Biochemist: The target is bacterial S-ribosylhomocysteine lyase, with this sequence: MEKIASFTVNHLDLKTGIYVSRKDRLGPITLTTFDLRFTKPNTEPVMVTAGIHSIEHLGATFLRNHPKWKDNVIYFGPMGCRTGFYLILAGDLTSSDIIGLLCELADYVLGYEGEIPGYSPRDCGNYLDNNLDMAKYYMRKYKSEVLDNPTEDRLNYPQ

The starting minibinder is: QDFEELAEEALSIVERILDDQGITDEEAKEELQQRLYQIAERASESVSPEEFRRKLERALRSQ

In silico complex, binder last:
């Protein structure tokens, strides 16, 4: 039996946060991949899929239509482990550079009412798998733990 | 010309990101490829790569 403590030392101190996971160069452009960690790995329950899918669709809608950032959004999607999302942006960015963008995303989700975009039989093969209330719960948690007070240990991976 | 080289770079980056981040979804792979190819195309069409970079990043910096 593989030990649970084999959740690596790298993850023992990982908090919810905004982390730069990697950077890549494509010609003159740097691509920054952000780890948007919504739940503490191996310590907190993972997110339910309906909440994840709701945030994914709301987030994609918000980001792709953002007046400033839309042309720089490369990818936004959930982690397979269901503890967060990856956001990939064109630009040589730090976690601090996107706090404002993420605050706007949080406000969008928390203030959203009505049908979630792309959740209809025509637009989504799994249109019944959504939960706006859970999406708001996860986003509220993320806002309070990270966005409202972004301390250094929530913007930099533990050593 | 330059596009072909940038497109190859983009594909390599996609593979590394998928591997490192554990992303296995085919739609995610296609989205990532499409977006990076769009960046590669815009960069290859630019007369000045450095000016393209500055313009792209200036909007982000303006808060």
């Amino acid at each position: 039996m593989e030990k649970i403590a084999s959740f690596t030392v790298n993850h023992l101190d990982l908090k919810t946060g905004i982390y730069v996971s990697r950077k890549d160069r494509l010609g003159p452009i740097t691509l920054t991949t952000f780890d948007l960690r919504f739940t503490k790995p191996n310590t907190e329950p993972v997110m339910v899929t309906a909440g994840i899918h709701s945030i994914e669709h709301l987030g994609a809608t918000f980001l792709r239509n953002h007046p400033k950032w839309k042309d720089n959004v490369i990818y936004f999607g959930p982690m397979g482990c269901r503890t967060g999302f990856y956001l990939i942006l064109a630009g040589d960015l730090t976690s601090s550079d996107i706090i404002g963008l993420l605050c706007e995303l949080a406000d969008y989700v928390l203030g959203y009412e009505g049908e979630i975009p792309g959740y209809s039989p025509r637009d989504c093969g799994n249109y019944l798998d959504n939960n706006l209330d859970m999406a708001k719960y996860y986003m509220r948690k993320y806002k309070s733990e990270v966005l409202d007070n972004p301390t250094e240990d929530r913007l930099n991976y533990p050593q | 010309q330059d596009f072909e080289e940038l497109a190859e770079e983009a594909l390599s980056i996609v593979e590394r990101i998928l591997d490192d981040q554990g992303i296995t979804d085919e739609e995610a792979k296609e989205e990532l490829q499409q977006r990076l190819y769009q960046i590669a195309e815009r960069a290859s069409e630019s007369v000045s790569p450095e000016e393209f970079r500055r313009k792209l990043e200036r909007a982000l910096r303006s808060q």

Structural biologist: All structures and binding effects here are computed, and none has been tested experimentally.

Biochemist: The first candidate changes binder Glu9 to Leu and Ile13 to Trp. Glu9 hydrogen-bonds to the target's Gly27 backbone, and Ile13 rests against its Asp24, Leu26 and Leu31. What happens?

Structural biologist: Computed binding goes down sharply, and no reliable bound arrangement emerges. Leucine's side chain cannot make that hydrogen bond, and tryptophan may be too bulky.

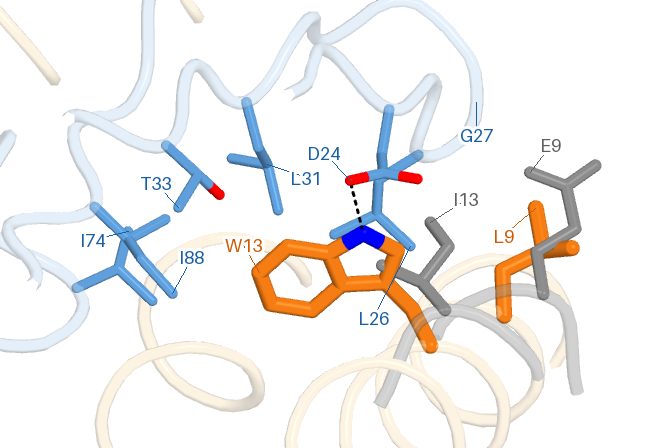
Ile13 to Trp and Glu9 to Leu near target Asp24, Leu26 and Gly27, with old side chains gray, new ones orange and target residues blue. The close-ups each come from a single predicted structure, whose polar contacts are dashed; only those that persist from model to model count as bonds in the text.

Biochemist: What about Glu9 to Leu with Ile13 to Leu, at the same contacts?

Structural biologist: That also ranks far lower, with uncertain placement. Bulk alone therefore seems an insufficient explanation; the lost hydrogen bond or the altered branching could matter.

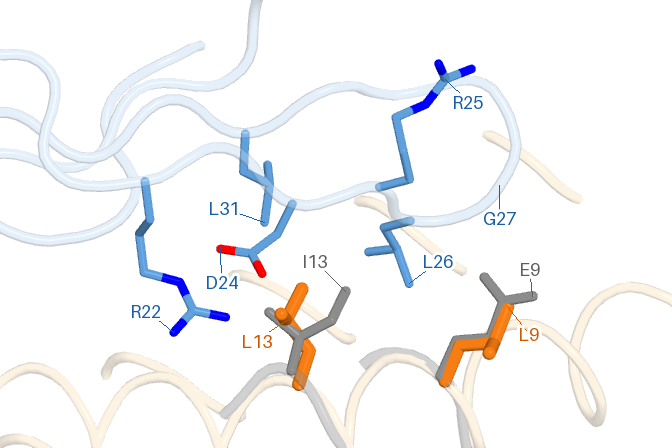
Ile13 to Leu and Glu9 to Leu beside target Asp24, Leu26 and Gly27.

Biochemist: Take binder Leu6 to Phe and Leu60 to Tyr. Leu6 grazes target Leu26 and Gly27; Leu60 meets target Trp69, Asn72 and Leu93 and makes a backbone hydrogen bond with Lys68.

Structural biologist: The pair is predicted to be very damaging. The binder has no dependable position, perhaps because one of the rings cannot fit.

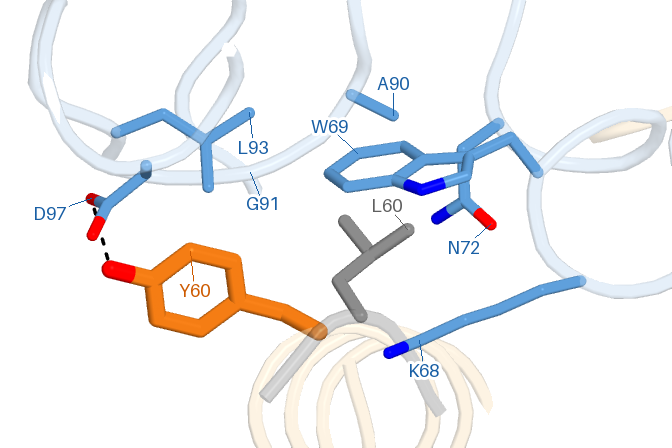
Leu60 to Tyr near target Lys68, Trp69 and Leu93.

Biochemist: And binder Ala43 to Ile with Phe52 to Met? Ala43 just brushes target Pro28, while Phe52 lies against target Ile29.

Structural biologist: They are predicted to be tolerated, with little change, so the incumbent, the best design so far, stays. Ile43 reaches target Leu26, Pro28 and Ile29, and Met52 still meets Ile29. Lost contacts, including binder Leu36 with target Leu26, may offset the additions.

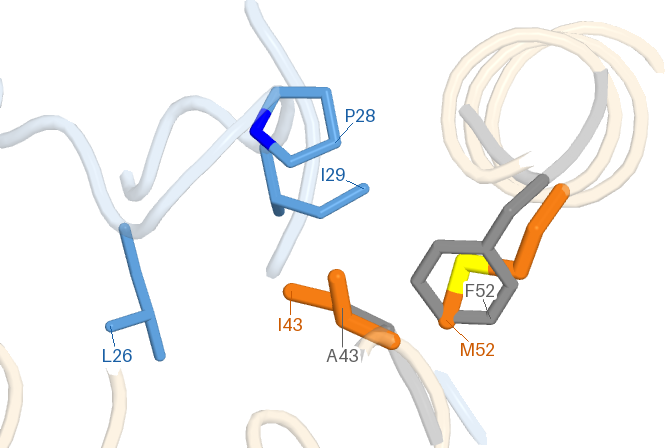
Ala43 to Ile and Phe52 to Met beside target Leu26, Pro28 and Ile29.

Biochemist: How do binder Arg53 to Phe and Ser62 to Asp fare? Arg53 leans on target Pro28 and Ile29, and Ser62 skims target Lys68.

Structural biologist: They give a large predicted loss. Phe53 keeps the same partners, Asp62 has no steady one, and binder Leu56 leaves target Ile29. These modest shifts don't explain so steep a drop.

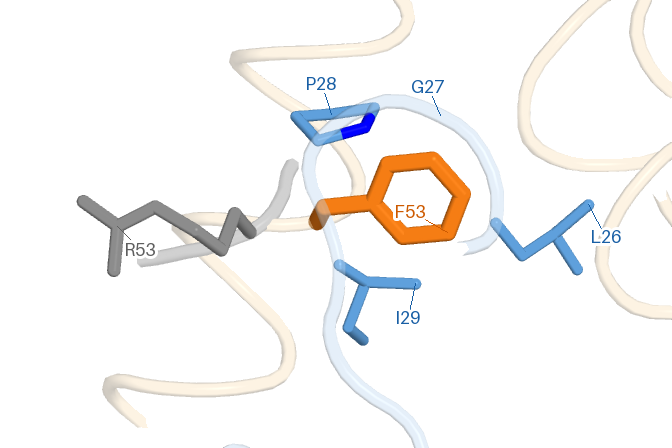
Arg53 to Phe near target Pro28 and Ile29.

Biochemist: Consider binder Leu36 to Ala and Leu56 to Val. Leu36 touches target Leu26, Leu31 and Ile74; Leu56 touches target Ile29 and Asn72, with a backbone hydrogen bond to the latter.

Structural biologist: This candidate ranks far lower and cannot be placed reliably. Shortening both side chains probably leaves hydrophobic space unfilled.

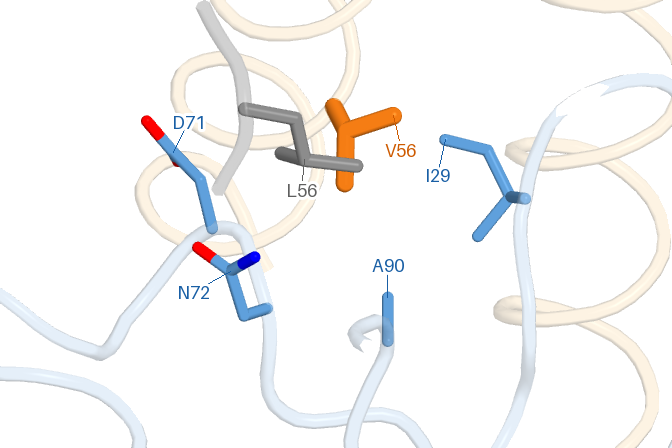
Leu56 to Val, overlaid on the earlier design's pose, near target Ile29 and Asn72.

Biochemist: What of binder Gln21 to Phe and Arg35 to Asp? Gln21 hydrogen-bonds to target Ser21 and contacts Tyr86. Arg35 lies along target Ile74 and the similarly charged Arg64.

Structural biologist: The combination is computed to be strongly unfavorable, with no settled pose. Aspartate removes the repulsion but may be too short to cover Ile74, or phenylalanine may crowd its site.

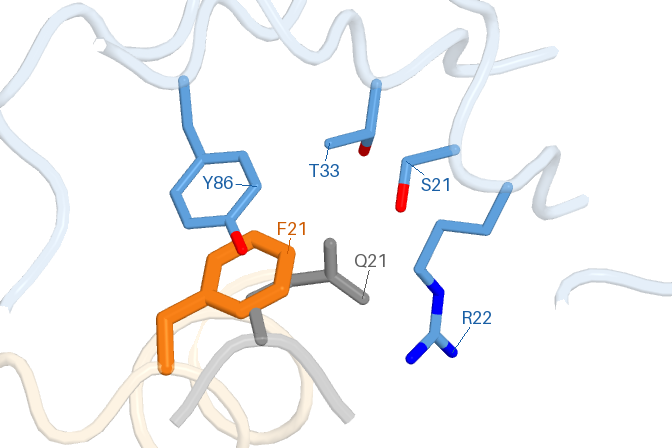
Gln21 to Phe beside target Ser21, Thr33 and Tyr86.

Biochemist: Suppose Glu9 to Leu, at the Gly27 hydrogen bond, accompanies binder Ile39 to Glu. Ile39 sits against target Leu26 and Ile74.

Structural biologist: Computed binding goes down steeply, and the docking is uncertain. Besides removing that bond, this puts a charge among hydrophobic residues, where shedding water is probably costly.

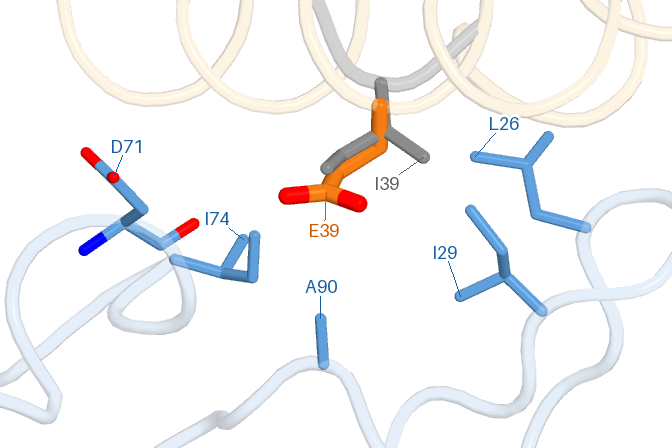
Ile39 to Glu near target Leu26, Ile29 and Ile74.

Biochemist: And binder Glu9 to Tyr with Leu60 to Glu, at the contacts with target Gly27 and with Trp69 and Leu93, respectively?

Structural biologist: The predicted loss is large, with no credible complex. Tyrosine may not reproduce the backbone bond, and glutamate is a poor chemical match for those nonpolar neighbors.

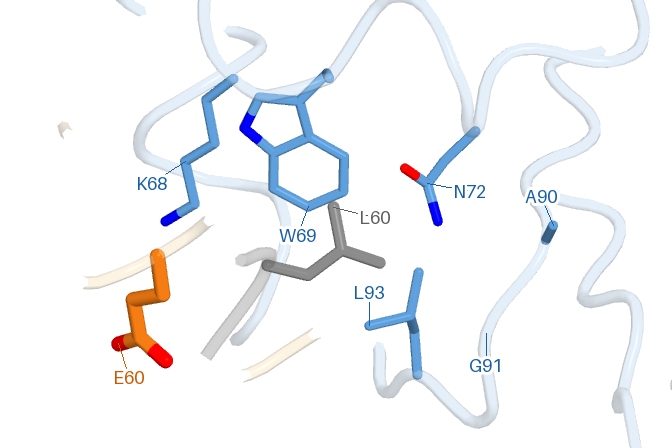
Leu60 to Glu, overlaid on the earlier design's pose, near target Lys68, Trp69 and Leu93.

Biochemist: What about Glu9 to Ile, again at target Gly27, with binder Ala59 to Leu? Ala59 only grazes target Lys68.

Structural biologist: It ranks much lower, without a trustworthy pose. Every candidate replacing Glu9 has dropped, suggesting its hydrogen bond matters, though each carries a second substitution.

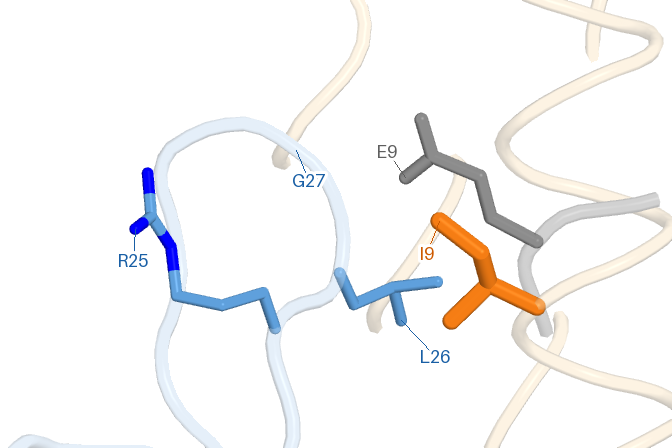
Glu9 to Ile beside target Arg25, Leu26 and Gly27.

Biochemist: Now binder Asp20 to Ala and Gln21 to Leu. Asp20 forms a salt bridge with target Arg22, and Gln21 has its contacts with target Ser21 and Tyr86.

Structural biologist: Computed binding goes up, and this becomes the incumbent. Ala20 still touches Arg22, while Leu21 settles against target Thr33 and Tyr86. Binder Ile39 gains target Ile29, and Ile13 keeps only Leu26. Nonpolar packing plausibly outweighs the lost polar bonds, which compete with water, but neither substitution can be credited alone.

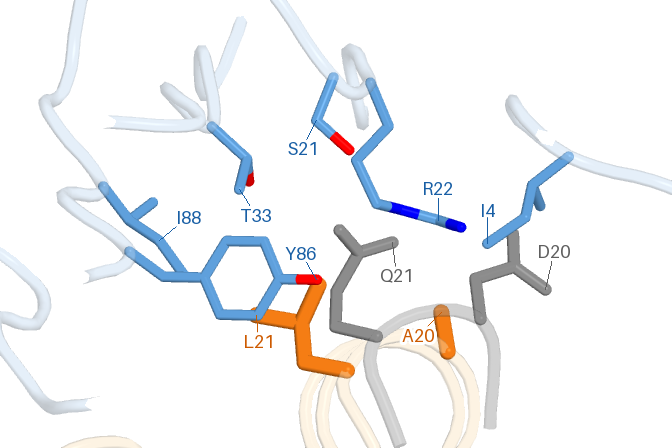
Gln21 to Leu and Asp20 to Ala near target Arg22, Thr33 and Tyr86.

Biochemist: On that incumbent, what do Ile13 to Trp and Ile23 to Val do? Binder Ile13 touches target Leu26, and Ile23, in a loop, touches target Tyr75.

Structural biologist: They are predicted to be highly damaging, leaving the placement unresolved. Tryptophan may crowd the target's strand, and valine may cover less of Tyr75.

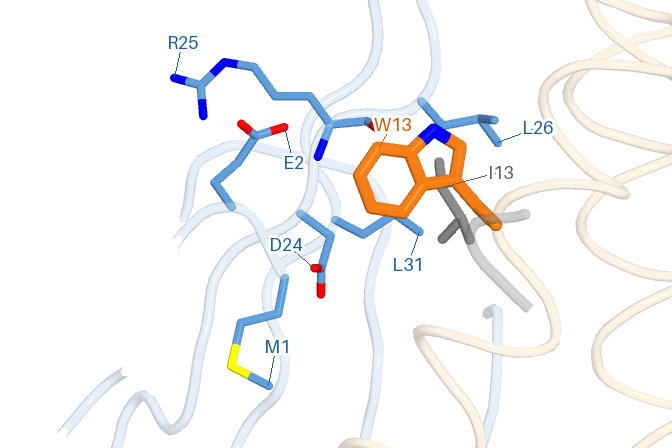
Ile13 to Trp near target Asp24, Arg25 and Leu26.

Biochemist: And Ile13 to Trp, at target Leu26, with binder Lys55 to Tyr? Lys55 has no lasting target contact.

Structural biologist: This ranks far below the incumbent. Trp13 meets target Asp24 and Leu26, while Tyr55 stays uninvolved. Binder Leu6 loses target Leu26 and binder Ile17 loses target Ile88, so the large ring may displace the first helix.

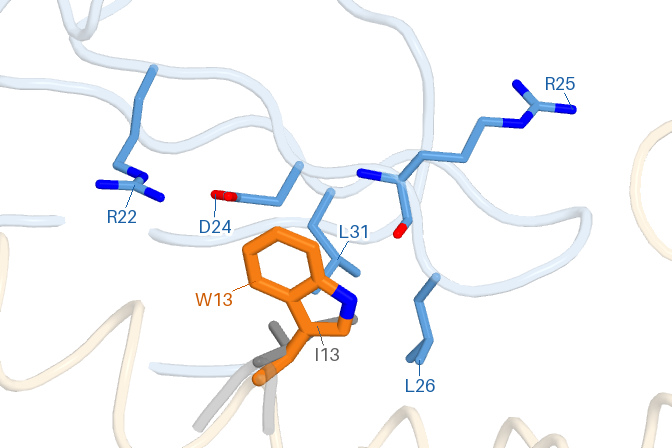
Ile13 to Trp beside target Arg22, Asp24 and Leu26.

Biochemist: What if Ile13 to Trp comes with binder Ile39 to Leu? Ile13 contacts target Leu26, and Ile39 now contacts target Ile29 and Ile74.

Structural biologist: That is a predicted loss, though a milder one. Trp13 lies against target Asp24 and Arg25, hydrogen-bonding to the latter's backbone, and Leu39 meets target Leu26, Ile29 and Ala90. Binder Ile17 again loses target Ile88, so the new contacts seem to come at a neighbor's expense.

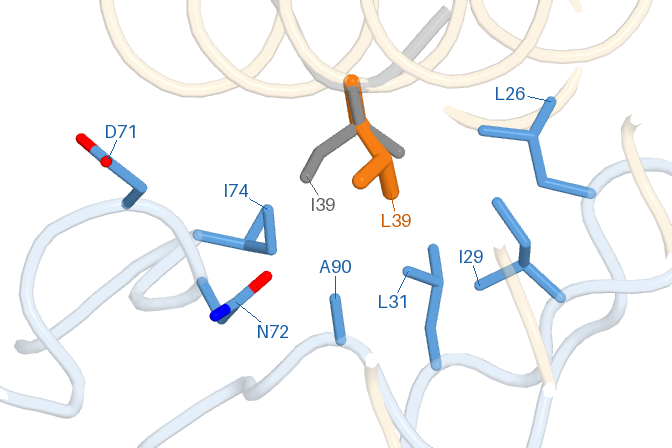
Ile39 to Leu among target Leu26, Ile29, Ile74 and Ala90.

Biochemist: Take binder Leu21 to Arg and Arg35 to Gln. Leu21 rests on target Thr33 and Tyr86, and Arg35 on target Arg64 and Ile74.

Structural biologist: Computed binding goes down heavily, with no convincing pose. Arg21 would bring positive charge near target Arg22, and glutamine may cover Ile74 less well.

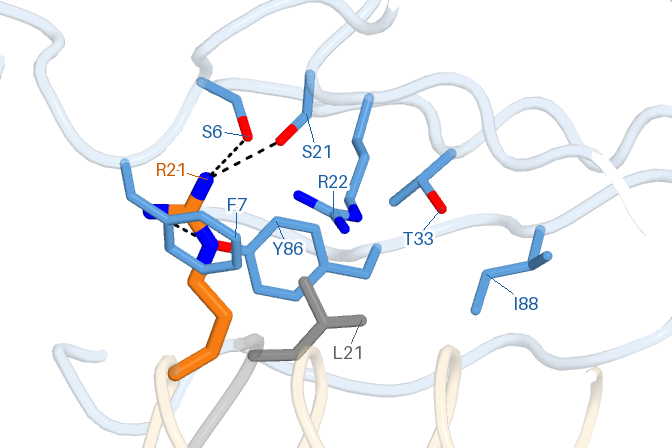
Leu21 to Arg near target Arg22, Thr33 and Tyr86.

Biochemist: How about binder Ile13 to Ala and Leu32 to Trp? Ile13 meets target Leu26, while Leu32 lightly brushes target Ile74, Tyr75 and Ile88.

Structural biologist: They are computed to be very unfavorable, and the binder's position is unclear. Alanine may leave a gap, while tryptophan may need more room than a light contact implies.

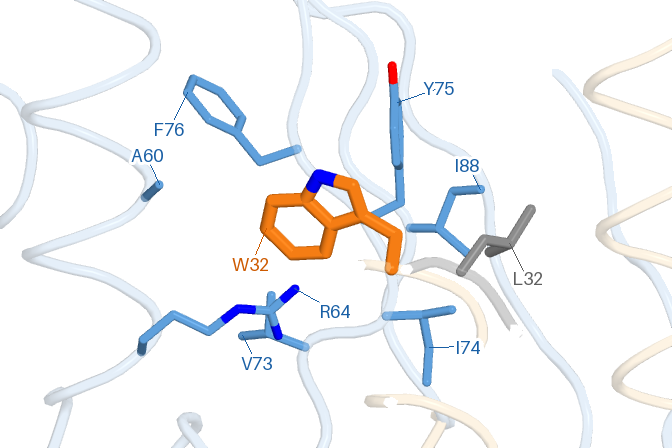
Leu32 to Trp, overlaid on the earlier design's pose, near target Ile74, Tyr75 and Ile88.

Biochemist: And binder Ile23 to Met with Leu36 to Phe? Ile23 touches target Tyr75, and Leu36 touches target Leu26, Leu31 and Ile74.

Structural biologist: The candidate ranks far lower and finds no reliable placement. Both residues remain hydrophobic, so shape is the likelier problem.

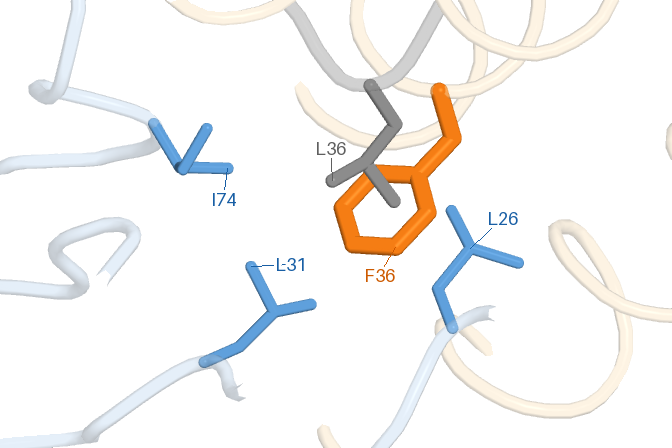
Leu36 to Phe among target Leu26, Leu31 and Ile74.

Biochemist: What about binder Arg35 to Tyr and Phe52 to Arg? Arg35 adjoins target Arg64 and Ile74, and Phe52 contacts target Ile29.

Structural biologist: The pair is predicted to be advantageous and becomes the incumbent. Tyr35 keeps both partners and hydrogen-bonds to Arg64. Arg52 has no steady target contact, and binder Leu56 and Leu60 lose contacts too. Tyrosine plausibly relieves repulsion while covering Ile74 better than aspartate or glutamine could, although its effect is not isolated.

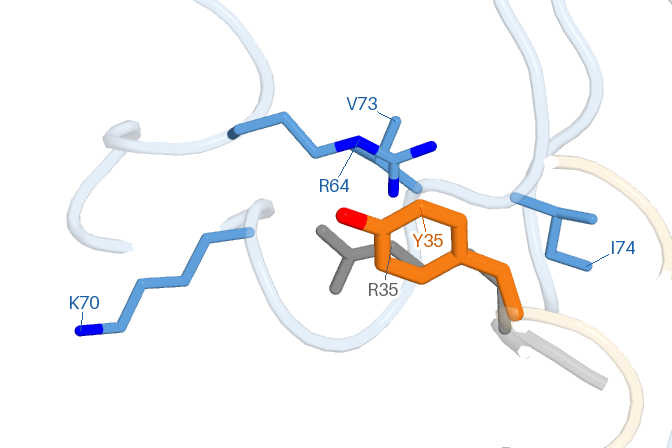
Arg35 to Tyr beside target Arg64 and Ile74.

Biochemist: Which design ranks highest overall?

Structural biologist: That one, carrying Asp20 to Ala, Gln21 to Leu, Arg35 to Tyr and Phe52 to Arg. It has a confidently modeled interface and better predicted binding than the start. Its sequence is: QDFEELAEEALSIVERILDALGITDEEAKEELQQYLYQIAERASESVSPEERRRKLERALRSQ

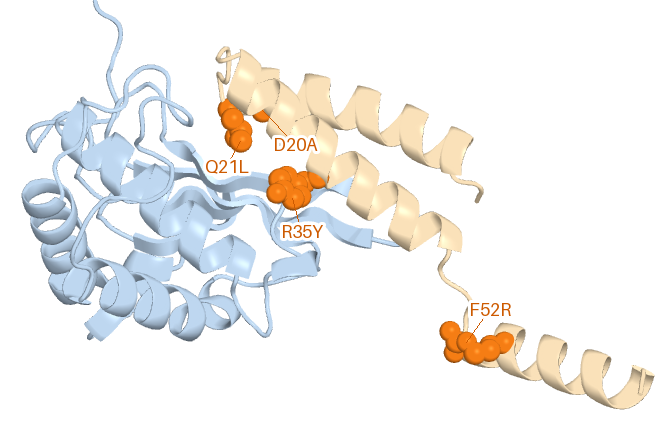
The final complex, with the target pale blue, the binder pale orange and side chains differing from the start as orange spheres.

Biochemist: So what does this target want from a binder?

Structural biologist: The predictions favor aliphatic side chains from the first two helices against the target's strands: binder Leu6, Ala10, Ile13, Ile17, Leu36 and Ile39 over target Leu26, Ile29, Leu31, Ile74 and Ile88. They also favor Leu21, alongside a small Ala20, at target Thr33 and Tyr86, and Ile23 at target Tyr75. The third helix makes no steady contact in the final model.

Polar groups appear useful around that patch: binder Glu9 at the target's Gly27 backbone, Glu31 and Tyr35 at its Arg64, and Arg42 at its Asn72 and Asp71 backbone.

With the caution that all substitutions come in pairs, the predictions argue against replacing Glu9, resizing Ile13 or Leu36, putting charge at binder positions 21 or 39, and placing large rings at 13, 21 or 32.